# Fitting a minibinder to the surface of PilT

The binder covers a largely hydrophobic surface on the twitching motility protein PilT from Sphingomonadaceae. A tryptophan-bearing helix ends in a loop carrying a lysine, and a proline and a phenylalanine line a neighbouring patch. The 64-residue binder meets this surface mainly with its helices 2 and 3.

Target sequence: MRLLLDTHALIWWLEDSPHLGPVSRALIADADNDVLVSIVSLWEITIKWWVGKLAQSGSHFAELLDDQRIDLLPVTAEHIRALDTLAFHHGDPFDHLILAQAERERLMVVTSDRQMALYGVPCIEAAK

Starting binder: MTEEQEKEVKKLMKEAVRAVRYGKRSGDYTQTVEKFEALEDYLYGNLTPLEALMVFAAISPQLQ

All structures and effects on binding here are computed estimates, presumably reasonable but not measured. Each round alters the template, the best design so far, and is compared with it.

## Helix 3 and the target's tryptophans

Round 1. My budget covers only predicted gains in binding. Does phenylalanine 56 to serine with serine 60 to phenylalanine qualify?

Result: It doesn't; predicted binding drops sharply. In the template, Phe56 rests against target Trp43, Ile47, Pro93 and Phe94, while Ser60 hydrogen-bonds to target Trp43 and touches Trp50. The variant cannot be placed reliably, and the blame cannot be divided between its substitutions.

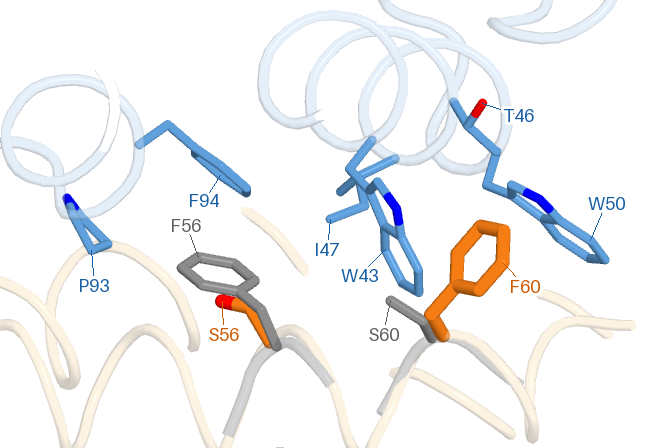
Phenylalanine 56 to serine and serine 60 to phenylalanine, with old side chains gray, new ones orange, and target residues including Trp43, Trp50 and Phe94 blue. These views use one predicted model apiece and draw its polar contacts as dashes; the text goes by what most predictions agree on, which may be fewer bonds.

Round 2. Should serine 60 to glycine go into affinity maturation?

Result: No; it is predicted to undermine binding severely. Glycine lacks the hydroxyl that can bond to target Trp43 and tends to loosen helices. Either could explain why no dependable pose emerges.

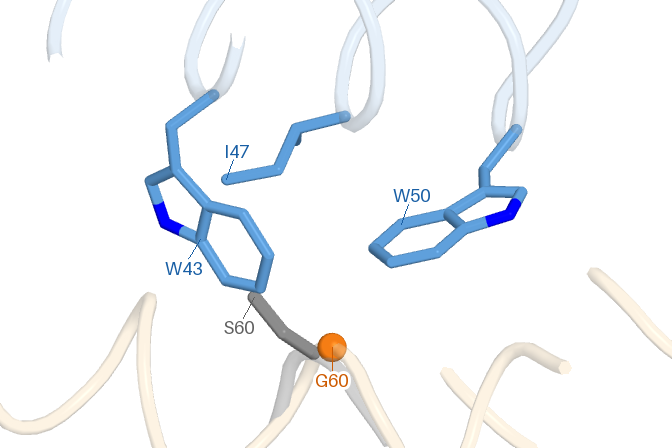
Serine 60 to glycine, with target Trp43, Ile47 and Trp50.

Round 3. Does phenylalanine 56 to aspartate with alanine 57 to leucine raise predicted binding?

Result: It doesn't; it greatly lowers modelled binding. A charge replaces the binder's ring, and a larger side chain replaces Ala57 against target Trp43. The variant's placement is uncertain, and either change could contribute.

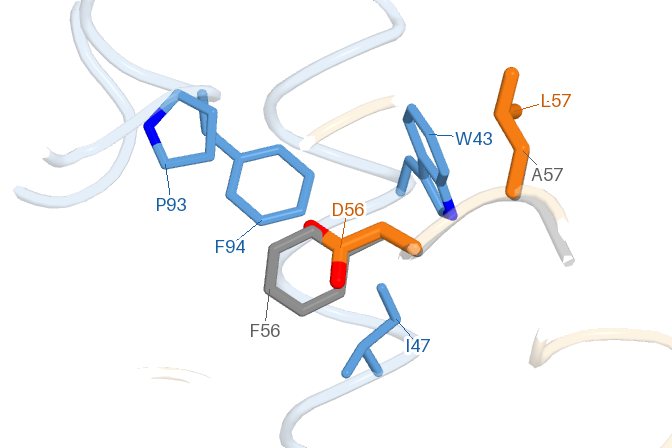
Phenylalanine 56 to aspartate and alanine 57 to leucine, laid onto the template's pose beside target Trp43, Ile47, Pro93 and Phe94.

## Around target Ile47, Val51 and Lys53

Round 4. Is binding preserved in the threonine 32 to tryptophan variant?

Result: No, predicted binding is much reduced. Binder Thr32, on helix 2, sits against target Val51. The bulky indole may not fit there, though there is no trustworthy pose to confirm this.

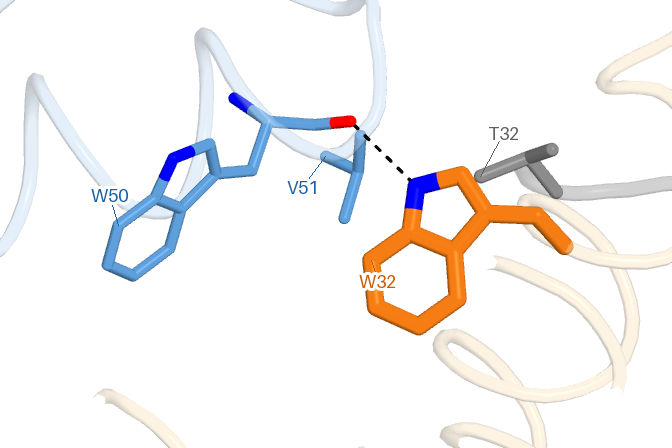
Threonine 32 to tryptophan, with target Trp50 and Val51.

Round 5. Does glutamate 37 to alanine with glutamate 40 to arginine earn a place in my budget?

Result: It doesn't; computed binding falls steeply. Both binder glutamates form salt bridges with target Lys53. Removing both acids and adding a positive charge plausibly turns attraction into repulsion, but the variant's position is unresolved and neither change is isolated.

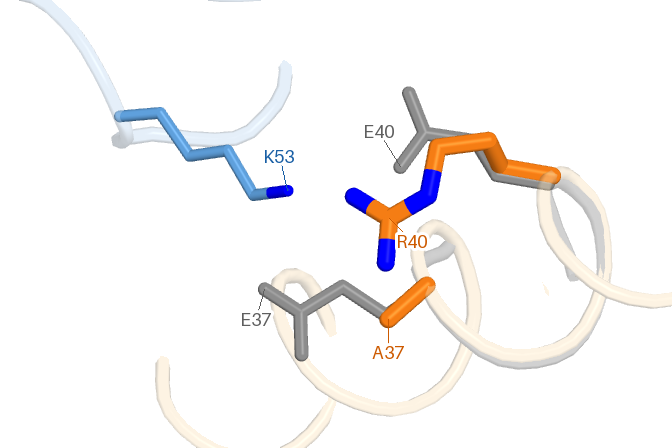
Glutamate 37 to alanine and glutamate 40 to arginine, laid onto the template's pose beside target Lys53.

Round 6. Should phenylalanine 56 to aspartate, alone, go forward?

Result: No; it seems to weaken binding greatly in the prediction. Again no reliable complex appears, so this substitution does harm without the leucine of round 3. The hydrophobic patch around target Ile47 and Phe94 probably cannot compensate a carboxylate for losing its water.

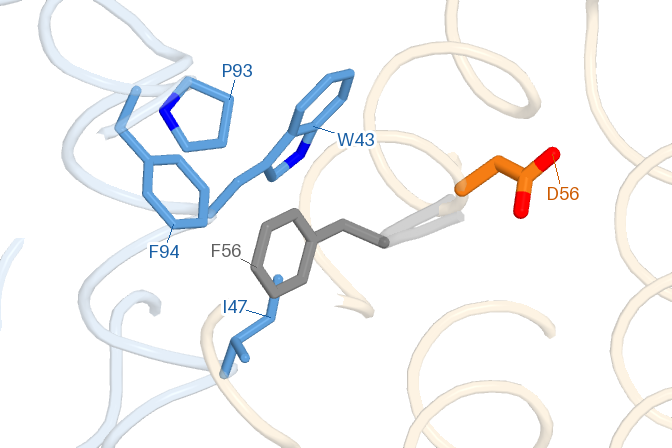
Phenylalanine 56 to aspartate, with target Trp43, Ile47, Pro93 and Phe94.

Round 7. Does threonine 32 to alanine raise predicted binding?

Result: It does, and the variant becomes the template. Alanine only grazes target Val51, but binder Val20 now settles against that residue. Binder Glu37 stops packing against target Lys53 while keeping its salt bridge. A small residue at 32 may let helix 1 approach, consistent with tryptophan's poor showing.

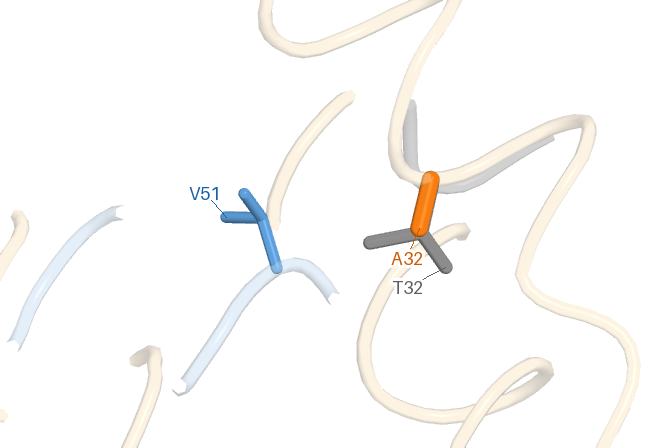
Threonine 32 to alanine, with target Val51.

Round 8. Is binding preserved with glutamate 37 to aspartate?

Result: Preserved and improved, by prediction, so Asp37 joins the template. Both acids form a salt bridge with target Lys53, so the contacts do not explain the gain. The shorter side chain may give up less freedom on pairing.

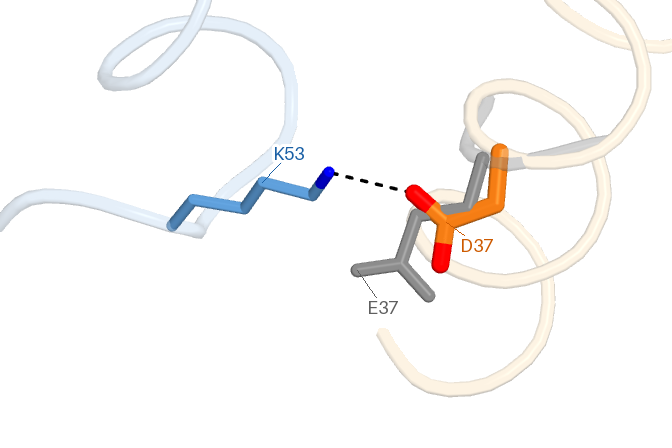
Glutamate 37 to aspartate, with target Lys53.

Round 9. With funds only for predicted improvements, does valine 20 to leucine qualify?

Result: It doesn't; modelled binding goes far down. Binder Val20, on helix 1, nestles against target Val51, whereas leucine only brushes Val51 and Trp50. The longer side chain seems to have the wrong shape for this spot.

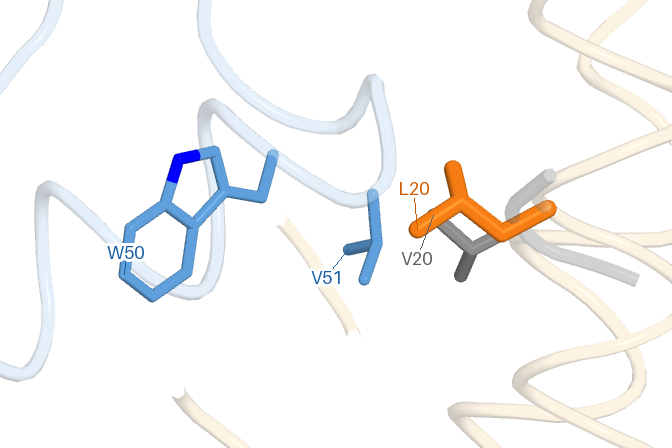
Valine 20 to leucine, with target Trp50 and Val51.

## From target Leu83 to His96

Round 10. Should alanine 16 to valine with leucine 50 to asparagine go into affinity maturation?

Result: Yes; the pair is predicted to boost binding, and both enter the template. On binder helix 1, Ala16 has no steady target contact, while valine just reaches target Val51. On helix 3, Asn50 sits against target Leu83, which leucine only skims. Binder Phe36 also gains contact with target Lys53. Neither substitution can be credited alone.

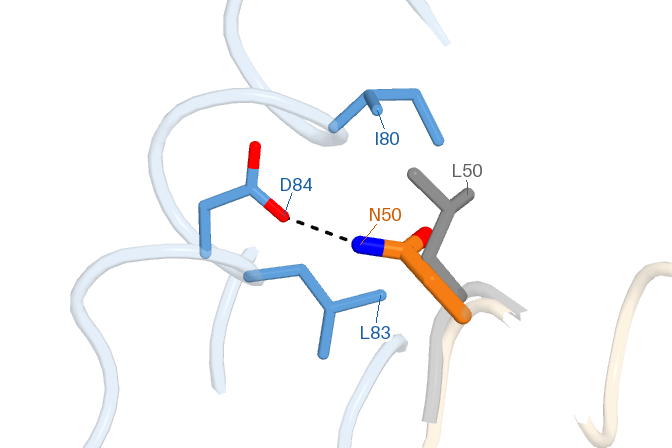
Leucine 50 to asparagine, with target Ile80, Leu83 and Asp84.

Round 11. Does glutamate 40 to tyrosine raise predicted binding?

Result: It doesn't; computed binding is far lower. Tyrosine hydrogen-bonds to target Asp92 and lies against Asp92 and Phe94, but the salt bridge to target Lys53 is gone. The new contacts apparently cannot replace that charge pair.

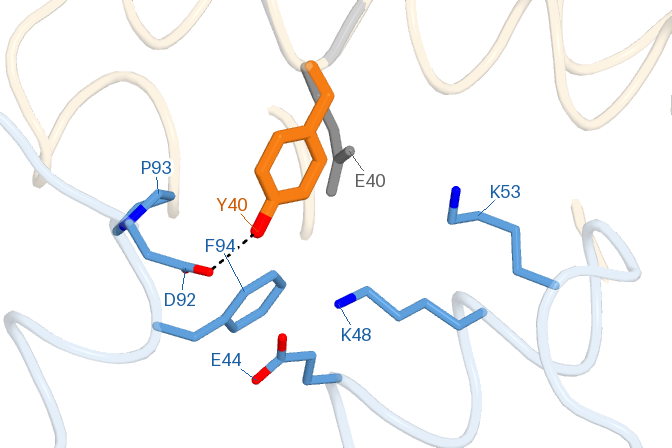
Glutamate 40 to tyrosine, with target residues including Lys53, Asp92 and Phe94.

Round 12. Is binding preserved with proline 49 to tryptophan?

Result: No, it is predicted to fall heavily. The template's Pro49, early in helix 3, fits against target Phe88, Pro93 and His96. Tryptophan keeps these and adds Leu83, but binder Leu53 loses target Phe94. Extra bulk may disturb the neighbouring packing.

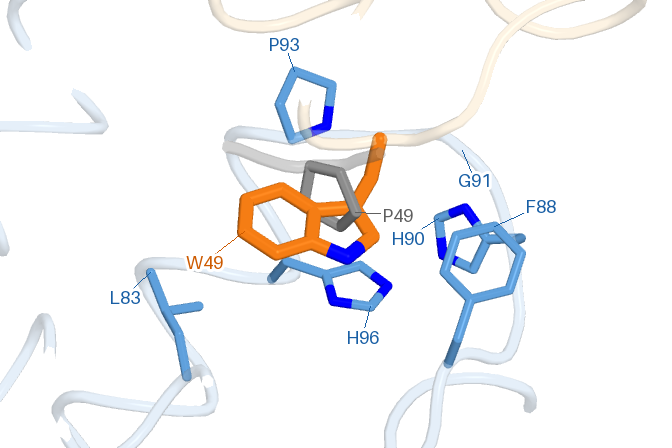
Proline 49 to tryptophan, with target residues including Leu83, Phe88, Pro93 and His96.

## The hydrophobic centre and its flanks

Round 13. Does valine 33 to aspartate merit a share of my budget?

Result: It doesn't; predicted binding goes down. Aspartate keeps valine's contact with target Lys53 and adds a salt bridge, so contacts alone do not explain the loss. With binder Asp37 and Glu40 already there, another acid may crowd like charges.

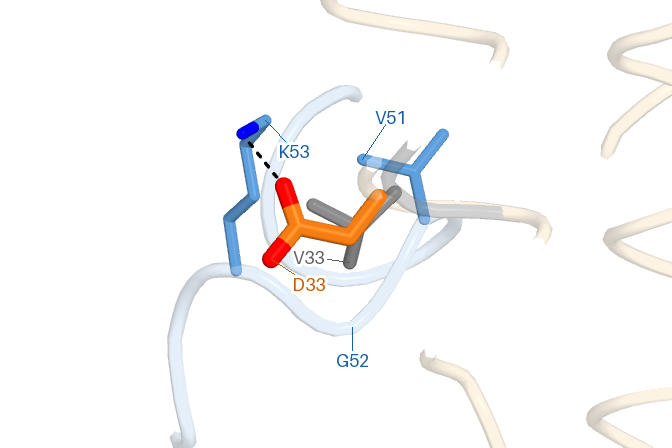
Valine 33 to aspartate, with target Val51, Gly52 and Lys53.

Round 14. Should proline 49 to leucine go forward?

Result: No; it seems to undermine modelled binding. Leucine keeps target Pro93 and His96 and trades Phe88 for Leu83 and His89. New hydrogen bonds involving the backbone link binder Tyr44 to target Gly91 and binder Leu47 to target His90. However, binder Leu53 loses target Leu97, which may offset those gains.

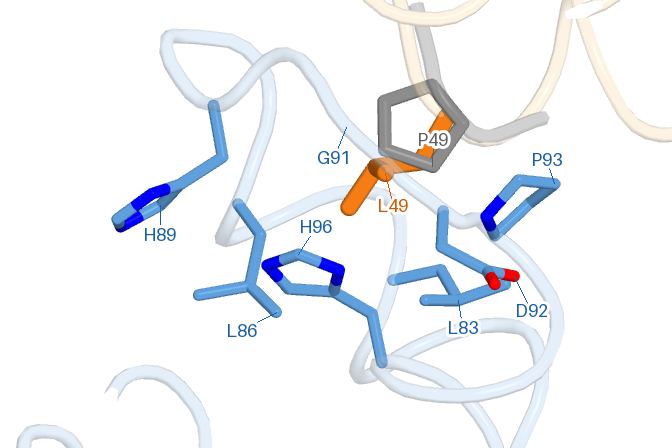
Proline 49 to leucine, with target residues including Leu83, His89, Pro93 and His96.

Round 15. Does alanine 57 to tryptophan raise predicted binding?

Result: It doesn't; it lowers the expected affinity. Both side chains lean on target Trp43, so the contacts give no clear cause. The large ring finds no additional partner.

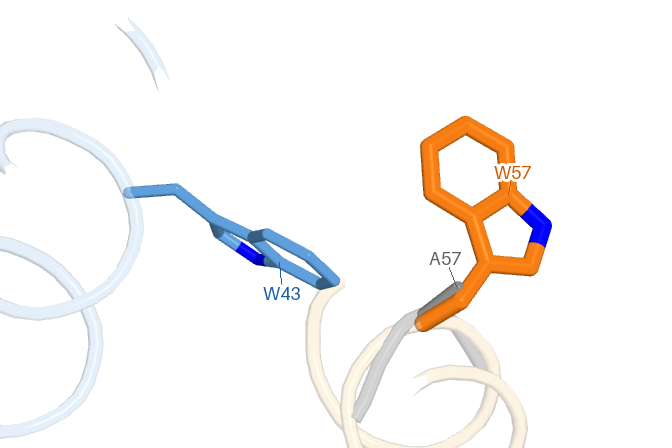
Alanine 57 to tryptophan, with target Trp43.

Round 16. Is binding preserved with proline 49 to isoleucine?

Result: Yes, predicted binding is essentially preserved, and the template keeps proline. Isoleucine retains target Pro93 and His96, loses Phe88, and adds Leu83, His89, His90 and Gly91. The hydrogen bonds of round 14 reappear, while binder Leu53 loses target Phe94. That same loss accompanies tryptophan at 49, so it cannot alone explain round 12.

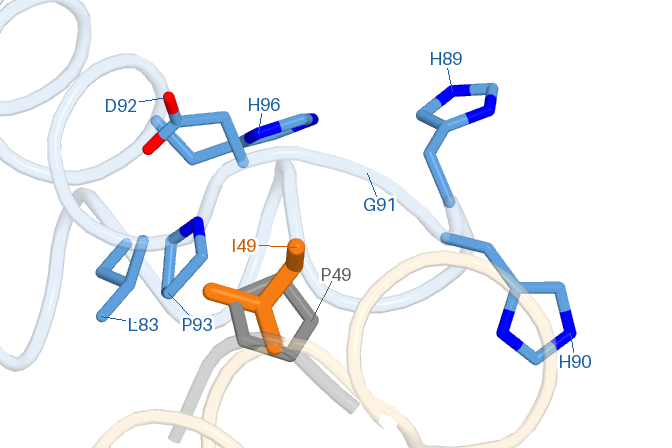
Proline 49 to isoleucine, with target residues including Leu83, His89, Pro93 and His96.

Round 17. If I pay only for predicted gains, does aspartate 37 to tryptophan qualify?

Result: It doesn't; computed binding plunges. The salt bridge with target Lys53 gives way to a glancing touch. Binder Pro49 gains contact with target Leu83, apparently too little to make up for the lost charge.

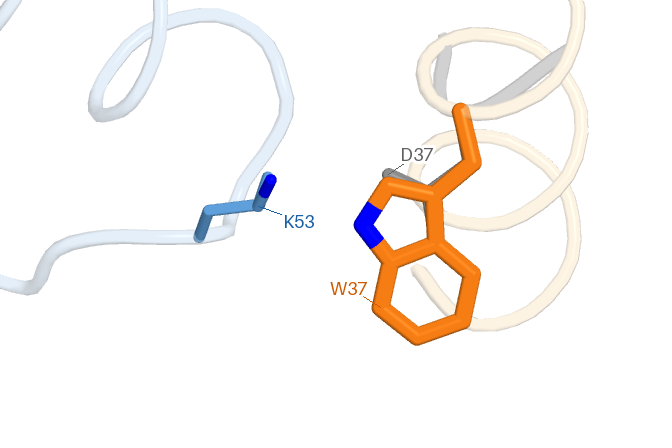
Aspartate 37 to tryptophan, with target Lys53.

Round 18. Should phenylalanine 56 to proline go into affinity maturation?

Result: No; it is expected to damage binding badly. No convincing pose is found. Proline may distort helix 3, but the serine and aspartate variants also fare poorly, suggesting that loss of the ring is the shared problem.

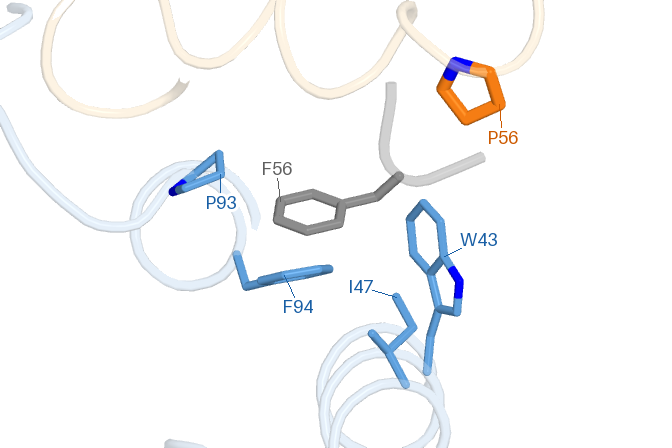
Phenylalanine 56 to proline, laid onto the template's pose beside target Trp43, Ile47, Pro93 and Phe94.

## The whole interface

The best design carries threonine 32 to alanine, glutamate 37 to aspartate, alanine 16 to valine and leucine 50 to asparagine. It ranks far above the start in predicted binding, and its interface is modelled with confidence.

Final binder: MTEEQEKEVKKLMKEVVRAVRYGKRSGDYTQAVEKFDALEDYLYGNLTPNEALMVFAAISPQLQ

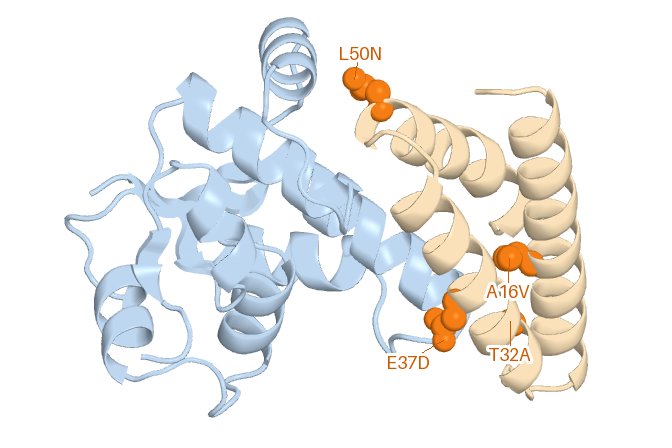
The final complex, with the target pale blue, the binder pale orange and side chains that differ from the start as orange spheres.

At the centre, the predictions favor an aromatic ring at binder position 56, against target Trp43, Ile47, Pro93 and Phe94. Beside it they favor a small Ala57 and a hydrogen-bonding Ser60, both facing target Trp43. Binder Phe36, Tyr44 and Leu53 extend the packing, though no round tests them.

Target Lys53 is best served by acids at binder positions 37 and 40, with aspartate preferred at 37 and valine kept at 33. Near target Val51, the predictions favor valine at binder position 20 and a small alanine at 32. Proline or isoleucine suits binder position 49, and Val16 and Asn50 are supported only as a pair.

The predictions argue against removing the binder's central ring, its Ser60 hydroxyl or either salt bridge, against another acid at 33, and against leucine or tryptophan at 49. They also disfavor the larger side chains tried at 20, 32 and 57.